The binder covers a surface made mostly of loops on a WD40 repeat domain-containing protein from Cyanophyceae. The site includes a cluster of basic side chains, a serine-bearing loop and a tryptophan.

Target sequence: MSSAKPKFAKSWRCSLSDYVTALAWSPDGAWLGAATAAGEVGLGQESAAWRMLRLADGQAINALGFSADGEWLAVGGQSGEVLVWSVQSPESDPAWAQVYAGAWIDRLAWHPTQPQLAYAVGPQVQIWNIPKNEKIAELDFADSSVLHLAWHPTGSHLAASGHSGIKVWSAEHWADPHQAIAVPGASLHCAWSADGRYLGSGNLDRTLTVAEWNSPPPWLMQGFPGKVRQVAWSALNTPSGSPLIAAACIEGITVWERQGRGWQSRVLEHHRQRVNAIAFQPNSDLLAAVGQDGVVTLWEQGKTLLQTIKFPQEACSAVAWHPQDQSFTVAGSMGMMMTWQPAQSTKGFG

The starting design is a 94-residue helical minibinder: MKELLKEGKAIKKAKGEEKKKLLKETPAEIKAFLADGAAVNDELEDMLIFAKEFIDISNQLLEKETEELDKKYDKFLDELEKYVKESEKADKKN

Folding the sequences together gives this model.
């Protein structure tokens, strides 16, 4: 008797006008936020009209995220603007703004519990308390532009990645990084496991790094056919006591599982073009992947193909799991956004 | 990517007003090119990654040229050249 997760069915959809570059649910699941390469920023709810916070101006928005309390939505992009709206008053002007002329603000990260926003400006990281309008810190990555940012799940540390590796700062001492993790080439994307034990890095030089926090040396996984553009950690551990890490590389997905002194991989083959985004379902080991081929794949335990979905008429650019109801939304290259939810079991009425 | 490397080396060799002109114009041309061509494949995305770094360093150099920024620029060029060589090796082995 199979105990497989239920298959997914269409629920609702909405559209923006251009390539959706960023997609996120508010923490309470009440709002879907999205931004486009044309500069649109919007908020939507199921079956409600899409609310536009920013009209297209031809300057891409590349980063979007909600604060942990759900009260703030921040964006950054090609214009050099960092804009923050109050979610409760989305039709008003931004509640907070900064402009960095000539900069491309494409990475930001909210603290996991406080209304503190970190974002990259070239080789610098700015950290602000948004409702207080107070700069908390200004970090100097120094070696290069910062390519990615990730808060430790406790909020105790902030990782910044770039060329030559990752630097990690303690919130108790912002002046200098507390640790540096060297990688060959550049760290393009970094992520902490949910328990804070591991920091994963997808690298430009065709490798994946996994560092166990405070336990050097890191593992270096090699053999990828191209850059590892994104990593994702499962919320659930395997019997090894460690979570899974998934890595997206060109059309392939690899999933790595702790075994003995190292990590063992498996390849999830299905996509025919670049995998654009991967994400594990909250409180689960169900992996979603979306690709340039217009295909959505769902993988139980990051292993067994549960479902393949054809996205209508365009490539898939982003995926976001709802924080509570097990649904997910996929966004596309022409502005389509569609949500799938677990199918209900059929009940006999005769 | 070979073209970005070539342009970057040309800027390194340039001096005075020619260097300031190139530091201003080359990043603007690259930014305009990337705005027209969405990163729809892995190769274009790689170009975007290096182009963003080039744009950031060029803007810093245009505002204030320092020995520290010159060293960062040299390191960027070395990394880009390494990337180009590795890409050529991978193509030949396939």
């Amino acid at each position: 008797m199979s105990s497989a997760k239920p298959k997914f069915a269409k629920s609702w959809r909405c559209s923006l006008s251009d390539y959706v570059t960023a997609l996120a649910w508010s923490p309470d699941g009440a709002w879907l936020g999205a931004a486009t390469a044309a500069g649109e920023v919007g908020l939507g709810q199921e079956s409600a009209a899409w609310r536009m916070l920013r009209l297209a101006d031809g300057q891409a928005i590349n980063a979007l995220g909600f604060s942990a309390d759900g009260e703030w939505l921040a964006v950054g992009g090609q214009s050099g603007e960092v804009l923050v709206w109050s979610v409760q008053s989305p039709e008003s002007d931004p509640a907070w703004a900064q402009v960095y002329a000539g900069a491309w603000i494409d990475r930001l990260a909210w603290h996991p519990t406080q209304p503190q926003l970190a974002y990259a400006v070239g080789p610098q990281v700015q950290i602000w308390n948004i409702p207080k309008n107070e700069k908390i810190a200004e970090l100097d990555f120094a070696d290069s532009s910062v390519l990615h940012l990730a808060w430790h799940p406790t909020g105790s540390h902030l990782a910044a990645s770039g060329h030559s590796g990752i630097k990690v700062w303690s919130a108790e001492h912002w002046a200098d990084p507390h640790q540096a993790i060297a990688v060959p080439g550049a760290s393009l994307h970094c992520a902490w496991s949910a328990d804070g034990r591991y920091l994963g890095s997808g690298n430009l030089d065709r490798t994946l790094t996994v560092a166990e926090w405070n336990s050097p040396p890191p593992w270096l996984m090699q053999g990828f056919p191209g850059k590892v553009r994104q990593v994702a950690w499962s919320a659930l551990n395997t019997p090894s006591g460690s979570p899974l890490i998934a890595a997206a590389c060109i059309e392939g997905i690899t999933v790595w599982e702790r075994q003995g002194r190292g990590w063992q991989s498996r390849v999830l083959e299905h996509h025919r073009q670049r995998v654009n985004a991967i994400a594990f379902q909250p409180n689960s080991d169900l992996l979603a992947a979306v690709g340039q081929d217009g295909v959505v794949t769902l993988w139980e335990q990051g292993k067994t193909l549960l479902q393949t979905i054809k996205f209508p008429q365009e490539a898939c650019s982003a995926v976001a799991w709802h924080p509570q109801d097990q649904s997910f939304t996929v966004a596309g290259s022409m502005g389509m956004m569609m949500t799938w939810q677990p199918a209900q079991s059929t009940k006999g009425f005769g | 990517m070979k073209e970005l490397l070539k342009e970057g080396k040309a800027i390194k060799k340039a001096k005075g007003e020619e260097k300031k002109k190139l530091l201003k114009e080359t990043p603007a041309e690259i930014k305009a090119f990337l705005a027209d061509g969405a990163a729809v494949n892995d190769e274009l995305e790689d170009m975007l990654i290096f182009a963003k770094e080039f744009i950031d360093i060029s803007n810093q150099l245009l505002e204030k040229e320092t020995e520290e920024l010159d060293k960062k620029y040299d390191k960027f060029l070395d990394e880009l050249e390494k990337y180009v060589k590795e890409s050529e090796k991978a193509d030949k082995k396939n």

Its third helix supplies most of the contacts. Each trial edits the best design so far, called the template. All structures and effects on binding are computed estimates, untested by experiment.

Can V40Q and I55V be made without losing binding? Yes, binding is predicted to hold steady. In a binder loop, Gln40 rests against target Tyr19 and gains backbone hydrogen bonds to Arg274 and Gln292, which valine only grazes. Binder position 55, in helix 3, stays marginal. The extra contacts bring no clear benefit.

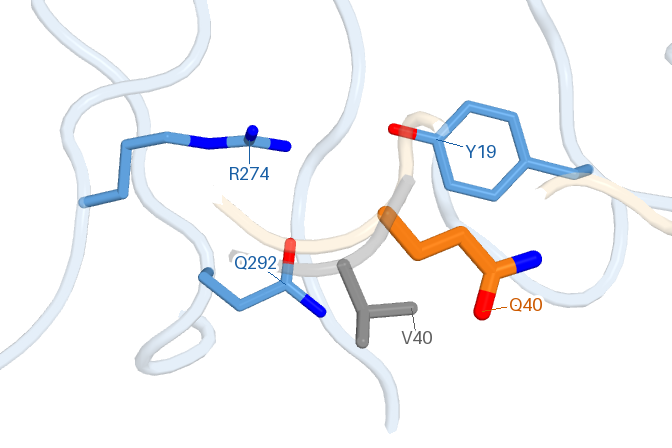
V40Q near target Tyr19, Arg274 and Gln292, with the old side chain gray, the new one orange and target residues blue. In every panel, a dashed line is a polar contact in that particular model; some don't hold up in repeat predictions, and the text doesn't count them.

How does the E53L and D56E variant compare with the template? Its predicted affinity falls short. In helix 3, binder Glu53 hydrogen-bonds to the backbone and side chain of target Ser145, which leucine cannot do. Binder Glu56 lies against Ser145 but lacks aspartate's hydrogen bond. Losing these polar links probably explains the drop.

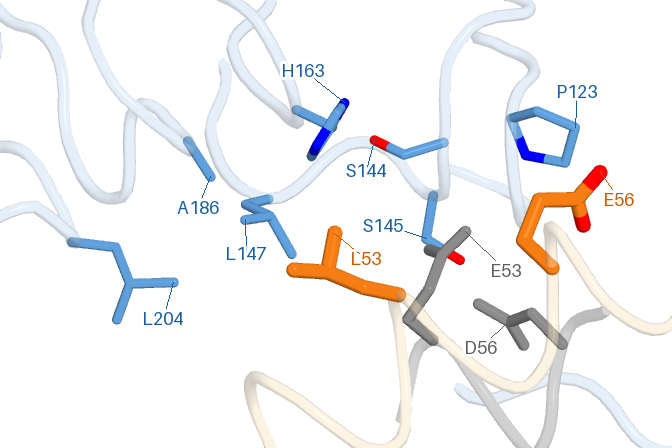
E53L and D56E near target Pro123, Ser144, Ser145 and His163.

Is E45D better, worse or a tie? A predicted tie. Although shorter, the helix 3 aspartate keeps glutamate's salt bridges to target Lys227, Arg229 and Arg274, suggesting that charge matters more here than reach.

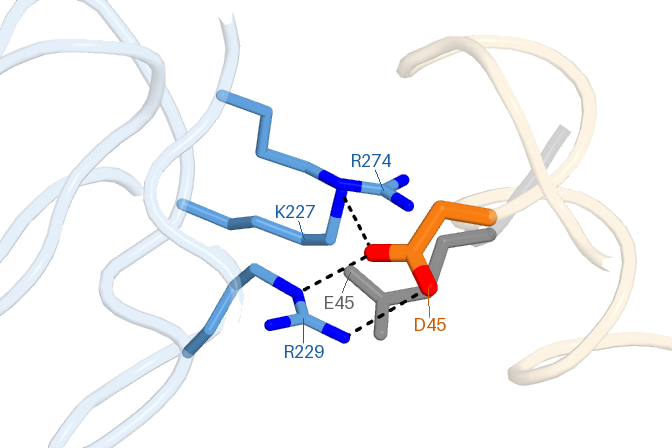
E45D beside target Lys227, Arg229 and Arg274.

Are N41E and E53L likely to make the binder stickier? No, predicted binding is far weaker. In the template, loop residue Asn41 bonds through its backbone to target Arg274, and binder Glu53 holds target Ser145. The variant cannot be placed reliably, so no new contacts explain the loss. E53L is a recurring suspect, but is not isolated.

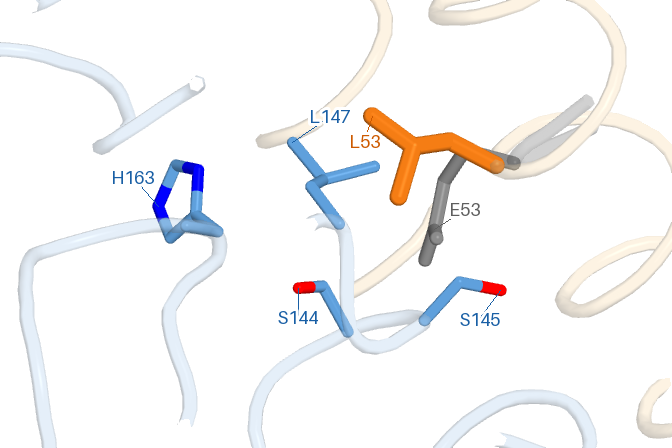
E53L with target Ser144, Ser145, Leu147 and His163.

Consider K72W with A90V, both in helix 4. Do they raise, lower or preserve binding? They are predicted to lower it. Binder Lys72 hydrogen-bonds to the backbone of target Ala142, while tryptophan leans on target His163 instead, perhaps a poor exchange. Binder position 90 also loses its faint contact with target Arg206.

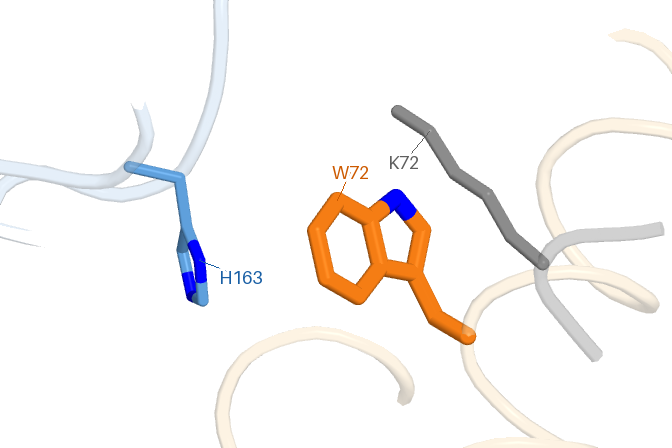
K72W near target His163, with the old binder laid onto the new pose.

Can N59H and K75S go in without costing binding? Yes, it is expected to hold. On helix 3, His59 loses asparagine's hydrogen bond to the backbone of target Gly102. On helix 4, Ser75 loses lysine's glancing contact with target Ser164. Neither link appears essential.

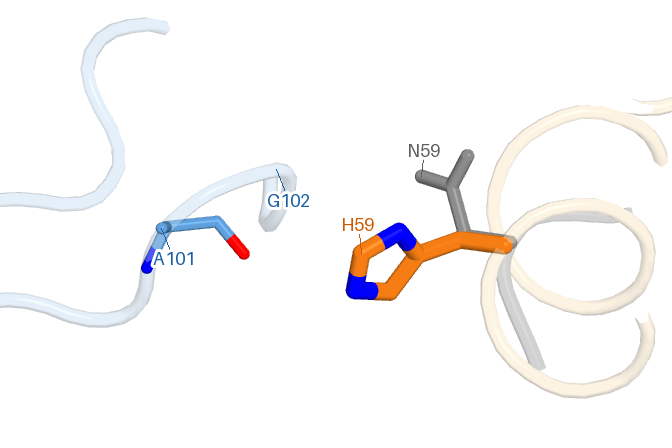
N59H near target Ala101 and Gly102.

How does K75E compare with the template in affinity? The predictions match closely. Binder Lys75 only brushes target Ser164, and glutamate makes no lasting contact, which may be why reversing the charge matters little.

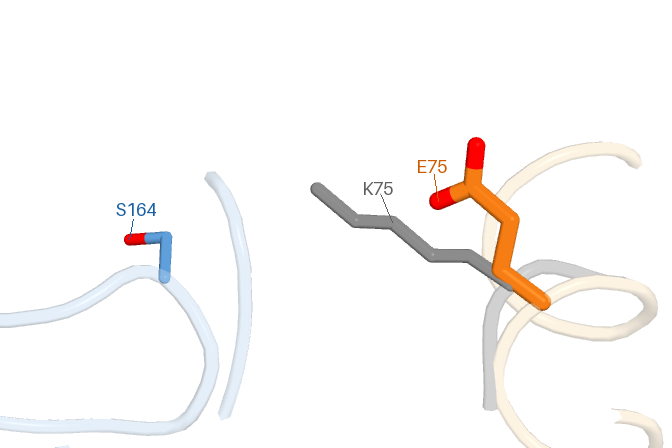
K75E near target Ser164.

Would you tag K52R with E53D as better, worse or a tie? Worse, by prediction. In helix 3, Arg52 keeps lysine's salt bridge to target Asp106, but leaves Trp104 and approaches the target's like-charged Arg107. Binder Asp53 still bonds to target Ser145, yet backbone bonds to target Arg274 and Lys227 vanish elsewhere. Repulsion or the shorter acid could be shifting the binder.

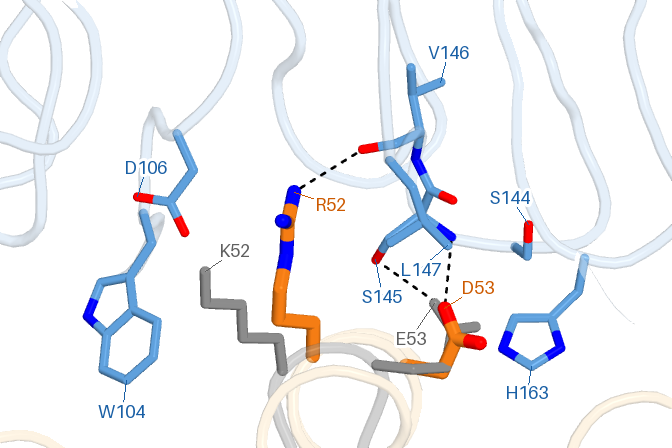
K52R and E53D near target Trp104, Asp106, Ser144 and Ser145.

Are K31M and D56N likely to tighten binding? No, it is expected to stay about the same. In helix 2, Met31 keeps lysine's packing against target Trp104 but not Gln78. Binder Asn56 touches target Pro123 and Ser145 without aspartate's hydrogen bond, so that bond seems dispensable.

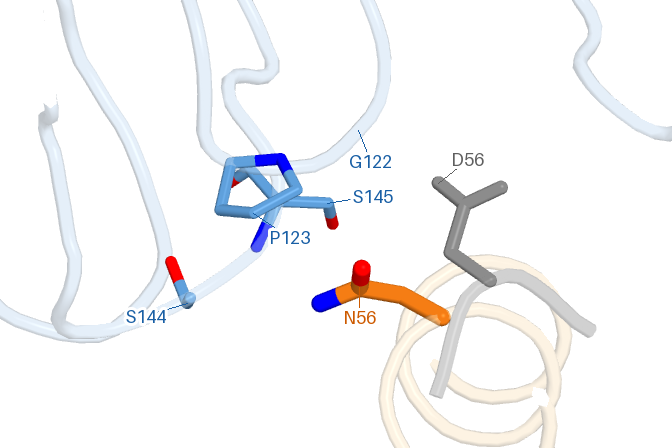
D56N near target Gly122, Pro123, Ser144 and Ser145.

Consider I49V with A90L. Does binding rise, fall or hold? It holds in the prediction. The smaller Val49 in helix 3 retains target Leu188 but loses Lys227, while binder Leu90 settles against target Arg206, which alanine hardly reaches. The effects may be small or may cancel.

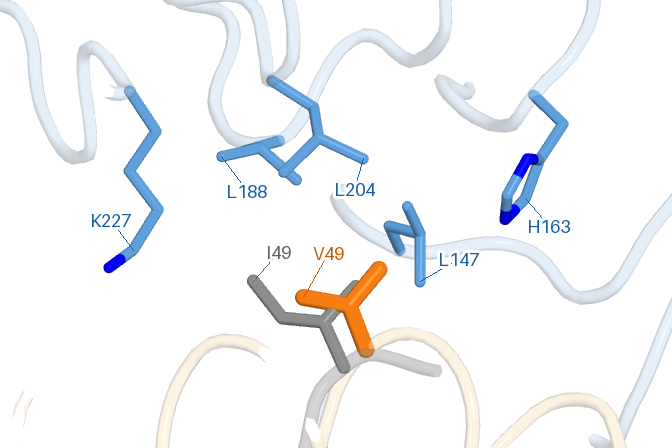
I49V among target Leu147, Leu188, Leu204 and Lys227.

Can E45P be made without sacrificing binding? No, predicted binding drops sharply. Proline removes the binder acid that pairs with target Lys227, Arg229 and Arg274, and may also distort helix 3. With no dependable model of this complex, both explanations remain inferences.

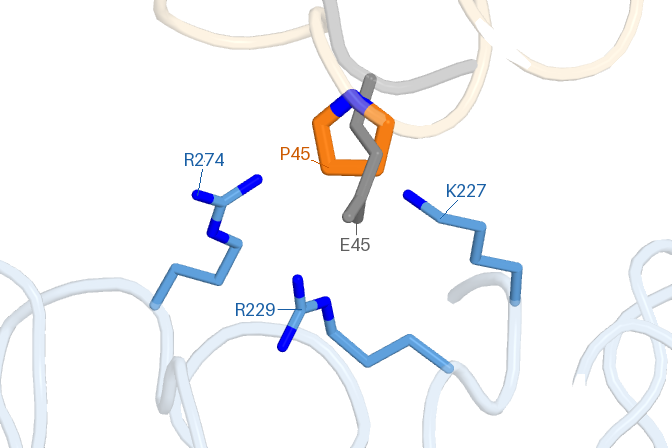
E45P laid onto the earlier design's pose, beside target Lys227, Arg229 and Arg274.

How does D42E with A90L measure up to the template? Its computed affinity is much the same. In helix 3, Glu42 keeps the salt bridge to target Lys227, though not aspartate's backbone bond there or its packing against target Arg274. Binder Leu90, like alanine, only skims target Arg206. Keeping the charge may suffice.

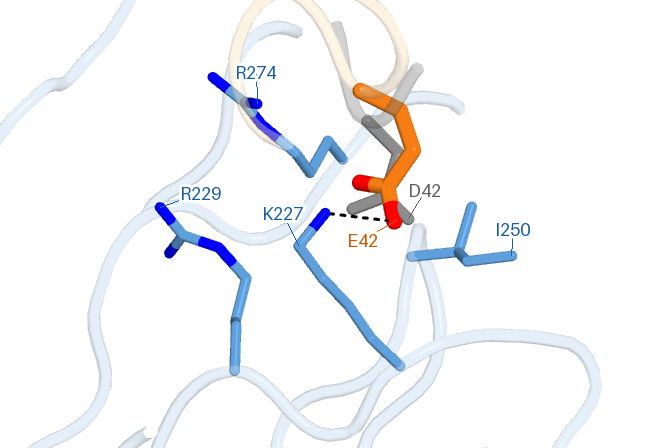
D42E near target Lys227, Arg229, Ile250 and Arg274.

Is K31R with E79M better, worse or a tie? Better in predicted binding, and both edits enter the template. Binder Arg31 stays against target Trp104 and trades contact with Gln78 for a hydrogen bond to the target's Gly102 backbone. In helix 4, Met79 lies against target His163 without glutamate's hydrogen bond. Neither edit can claim the gain alone, and lysine makes the same Gly102 bond in some losing variants.

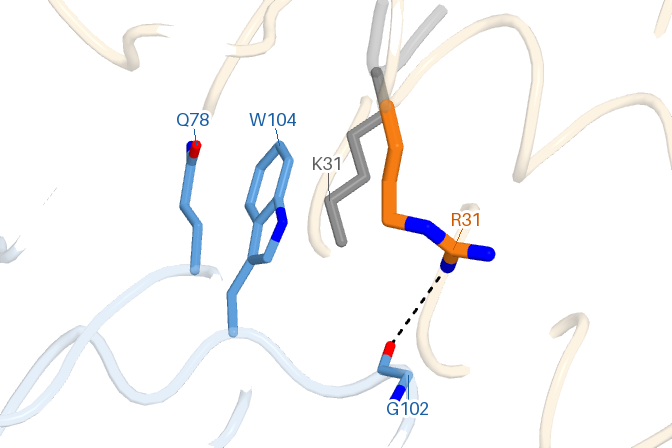
K31R near target Gln78, Gly102 and Trp104.

Are V40Y and D56Y likely to make this template stickier? No, it is predicted to be less sticky. Binder Tyr40 gains packing on target Tyr19, Thr21 and Ala37 and a backbone bond to Arg274, but binder Ala38 and Ala39 lose contacts. Binder Tyr56 gives up target Ser145 and lies against Gly122 and Pro123. The bulky rings may disturb the surrounding fit.

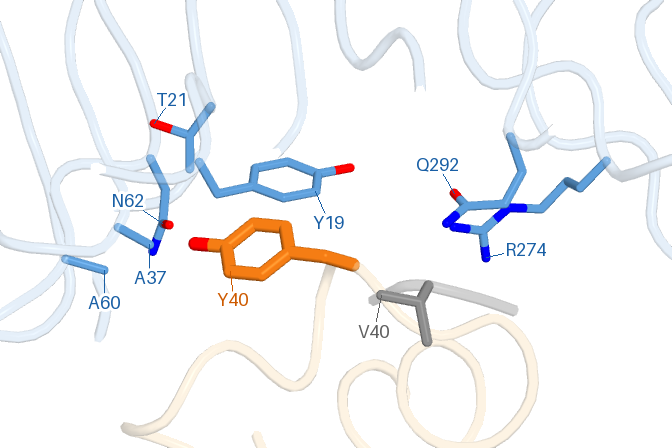
V40Y near target Tyr19, Thr21, Ala37 and Arg274.

Consider N41D. Does it raise, lower or preserve binding? It raises predicted binding and is carried forward. The old and new binder residues make the same backbone hydrogen bond to target Arg274, so contacts do not explain the gain. A short acid may suit the basic surroundings, although the earlier glutamate, paired with E53L, fares badly.

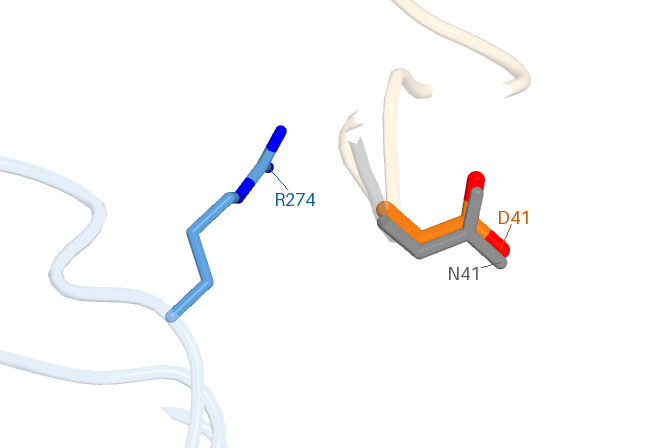
N41D beside target Arg274.

Can D36G and Q60E be added without losing binding? Yes, binding is predicted to improve, and both are kept. Binder loop residue Asp36 scarcely meets the target, whereas Gly36 forms backbone hydrogen bonds with target Gly58 and Gln78. In helix 3, Glu60 rests on target Pro123 as glutamine does. Glycine's flexibility may let the loop settle closer, but its contribution is not isolated.

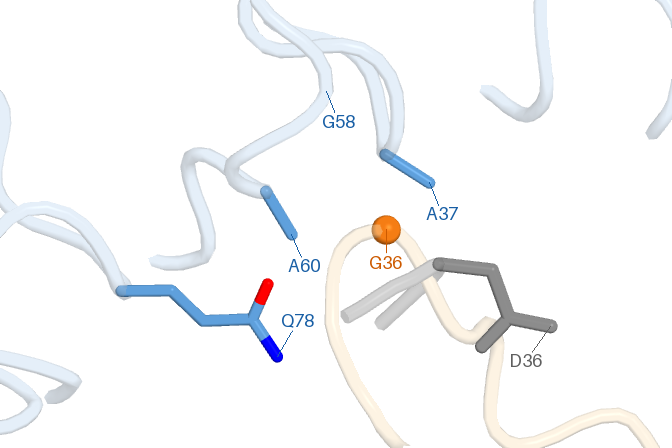
D36G near target Ala37, Gly58, Ala60 and Gln78.

The best design carries K31R, D36G, N41D, Q60E and E79M, and is predicted to bind far better than the start.

Final sequence: MKELLKEGKAIKKAKGEEKKKLLKETPAEIRAFLAGGAAVDDELEDMLIFAKEFIDISNELLEKETEELDKKYDKFLDMLEKYVKESEKADKKN

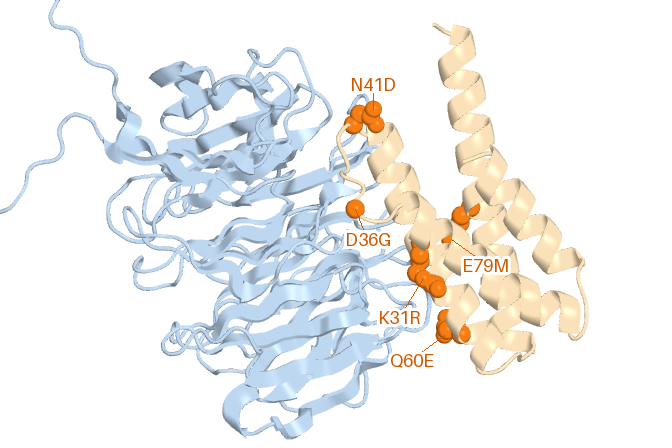
The final complex, with the target pale blue, the binder pale orange and side chains that differ from the start as orange spheres.

The predictions favor acids at binder positions 42, 45 and 46, facing the target's cluster of Lys227, Arg229 and Arg274. Either acid serves at 42 and 45, and aspartate is favored at nearby 41. Further along helix 3, they favor keeping Lys52 against target Trp104 and Glu53 bonded to target Ser145. Every variant that changes binder Glu53 loses ground, though always alongside another edit.

Around this core, the favored binder has Arg31 together with Met79, and Gly36 together with Glu60. Its nonpolar Leu34, Leu48, Ala51 and Ile55 gather around target Trp104, while its Ile49 and Phe50 meet target Leu147 and Leu204. Binder positions 59 and 75 appear tolerant.

The predictions argue most directly against proline at binder position 45. Paired edits also caution against leucine at 53, arginine at 52 with aspartate at 53, tyrosines at 40 and 56, and tryptophan at 72 with valine at 90. Overall, they favor preserving charge pairs and the central hydrogen bonds over adding bulk.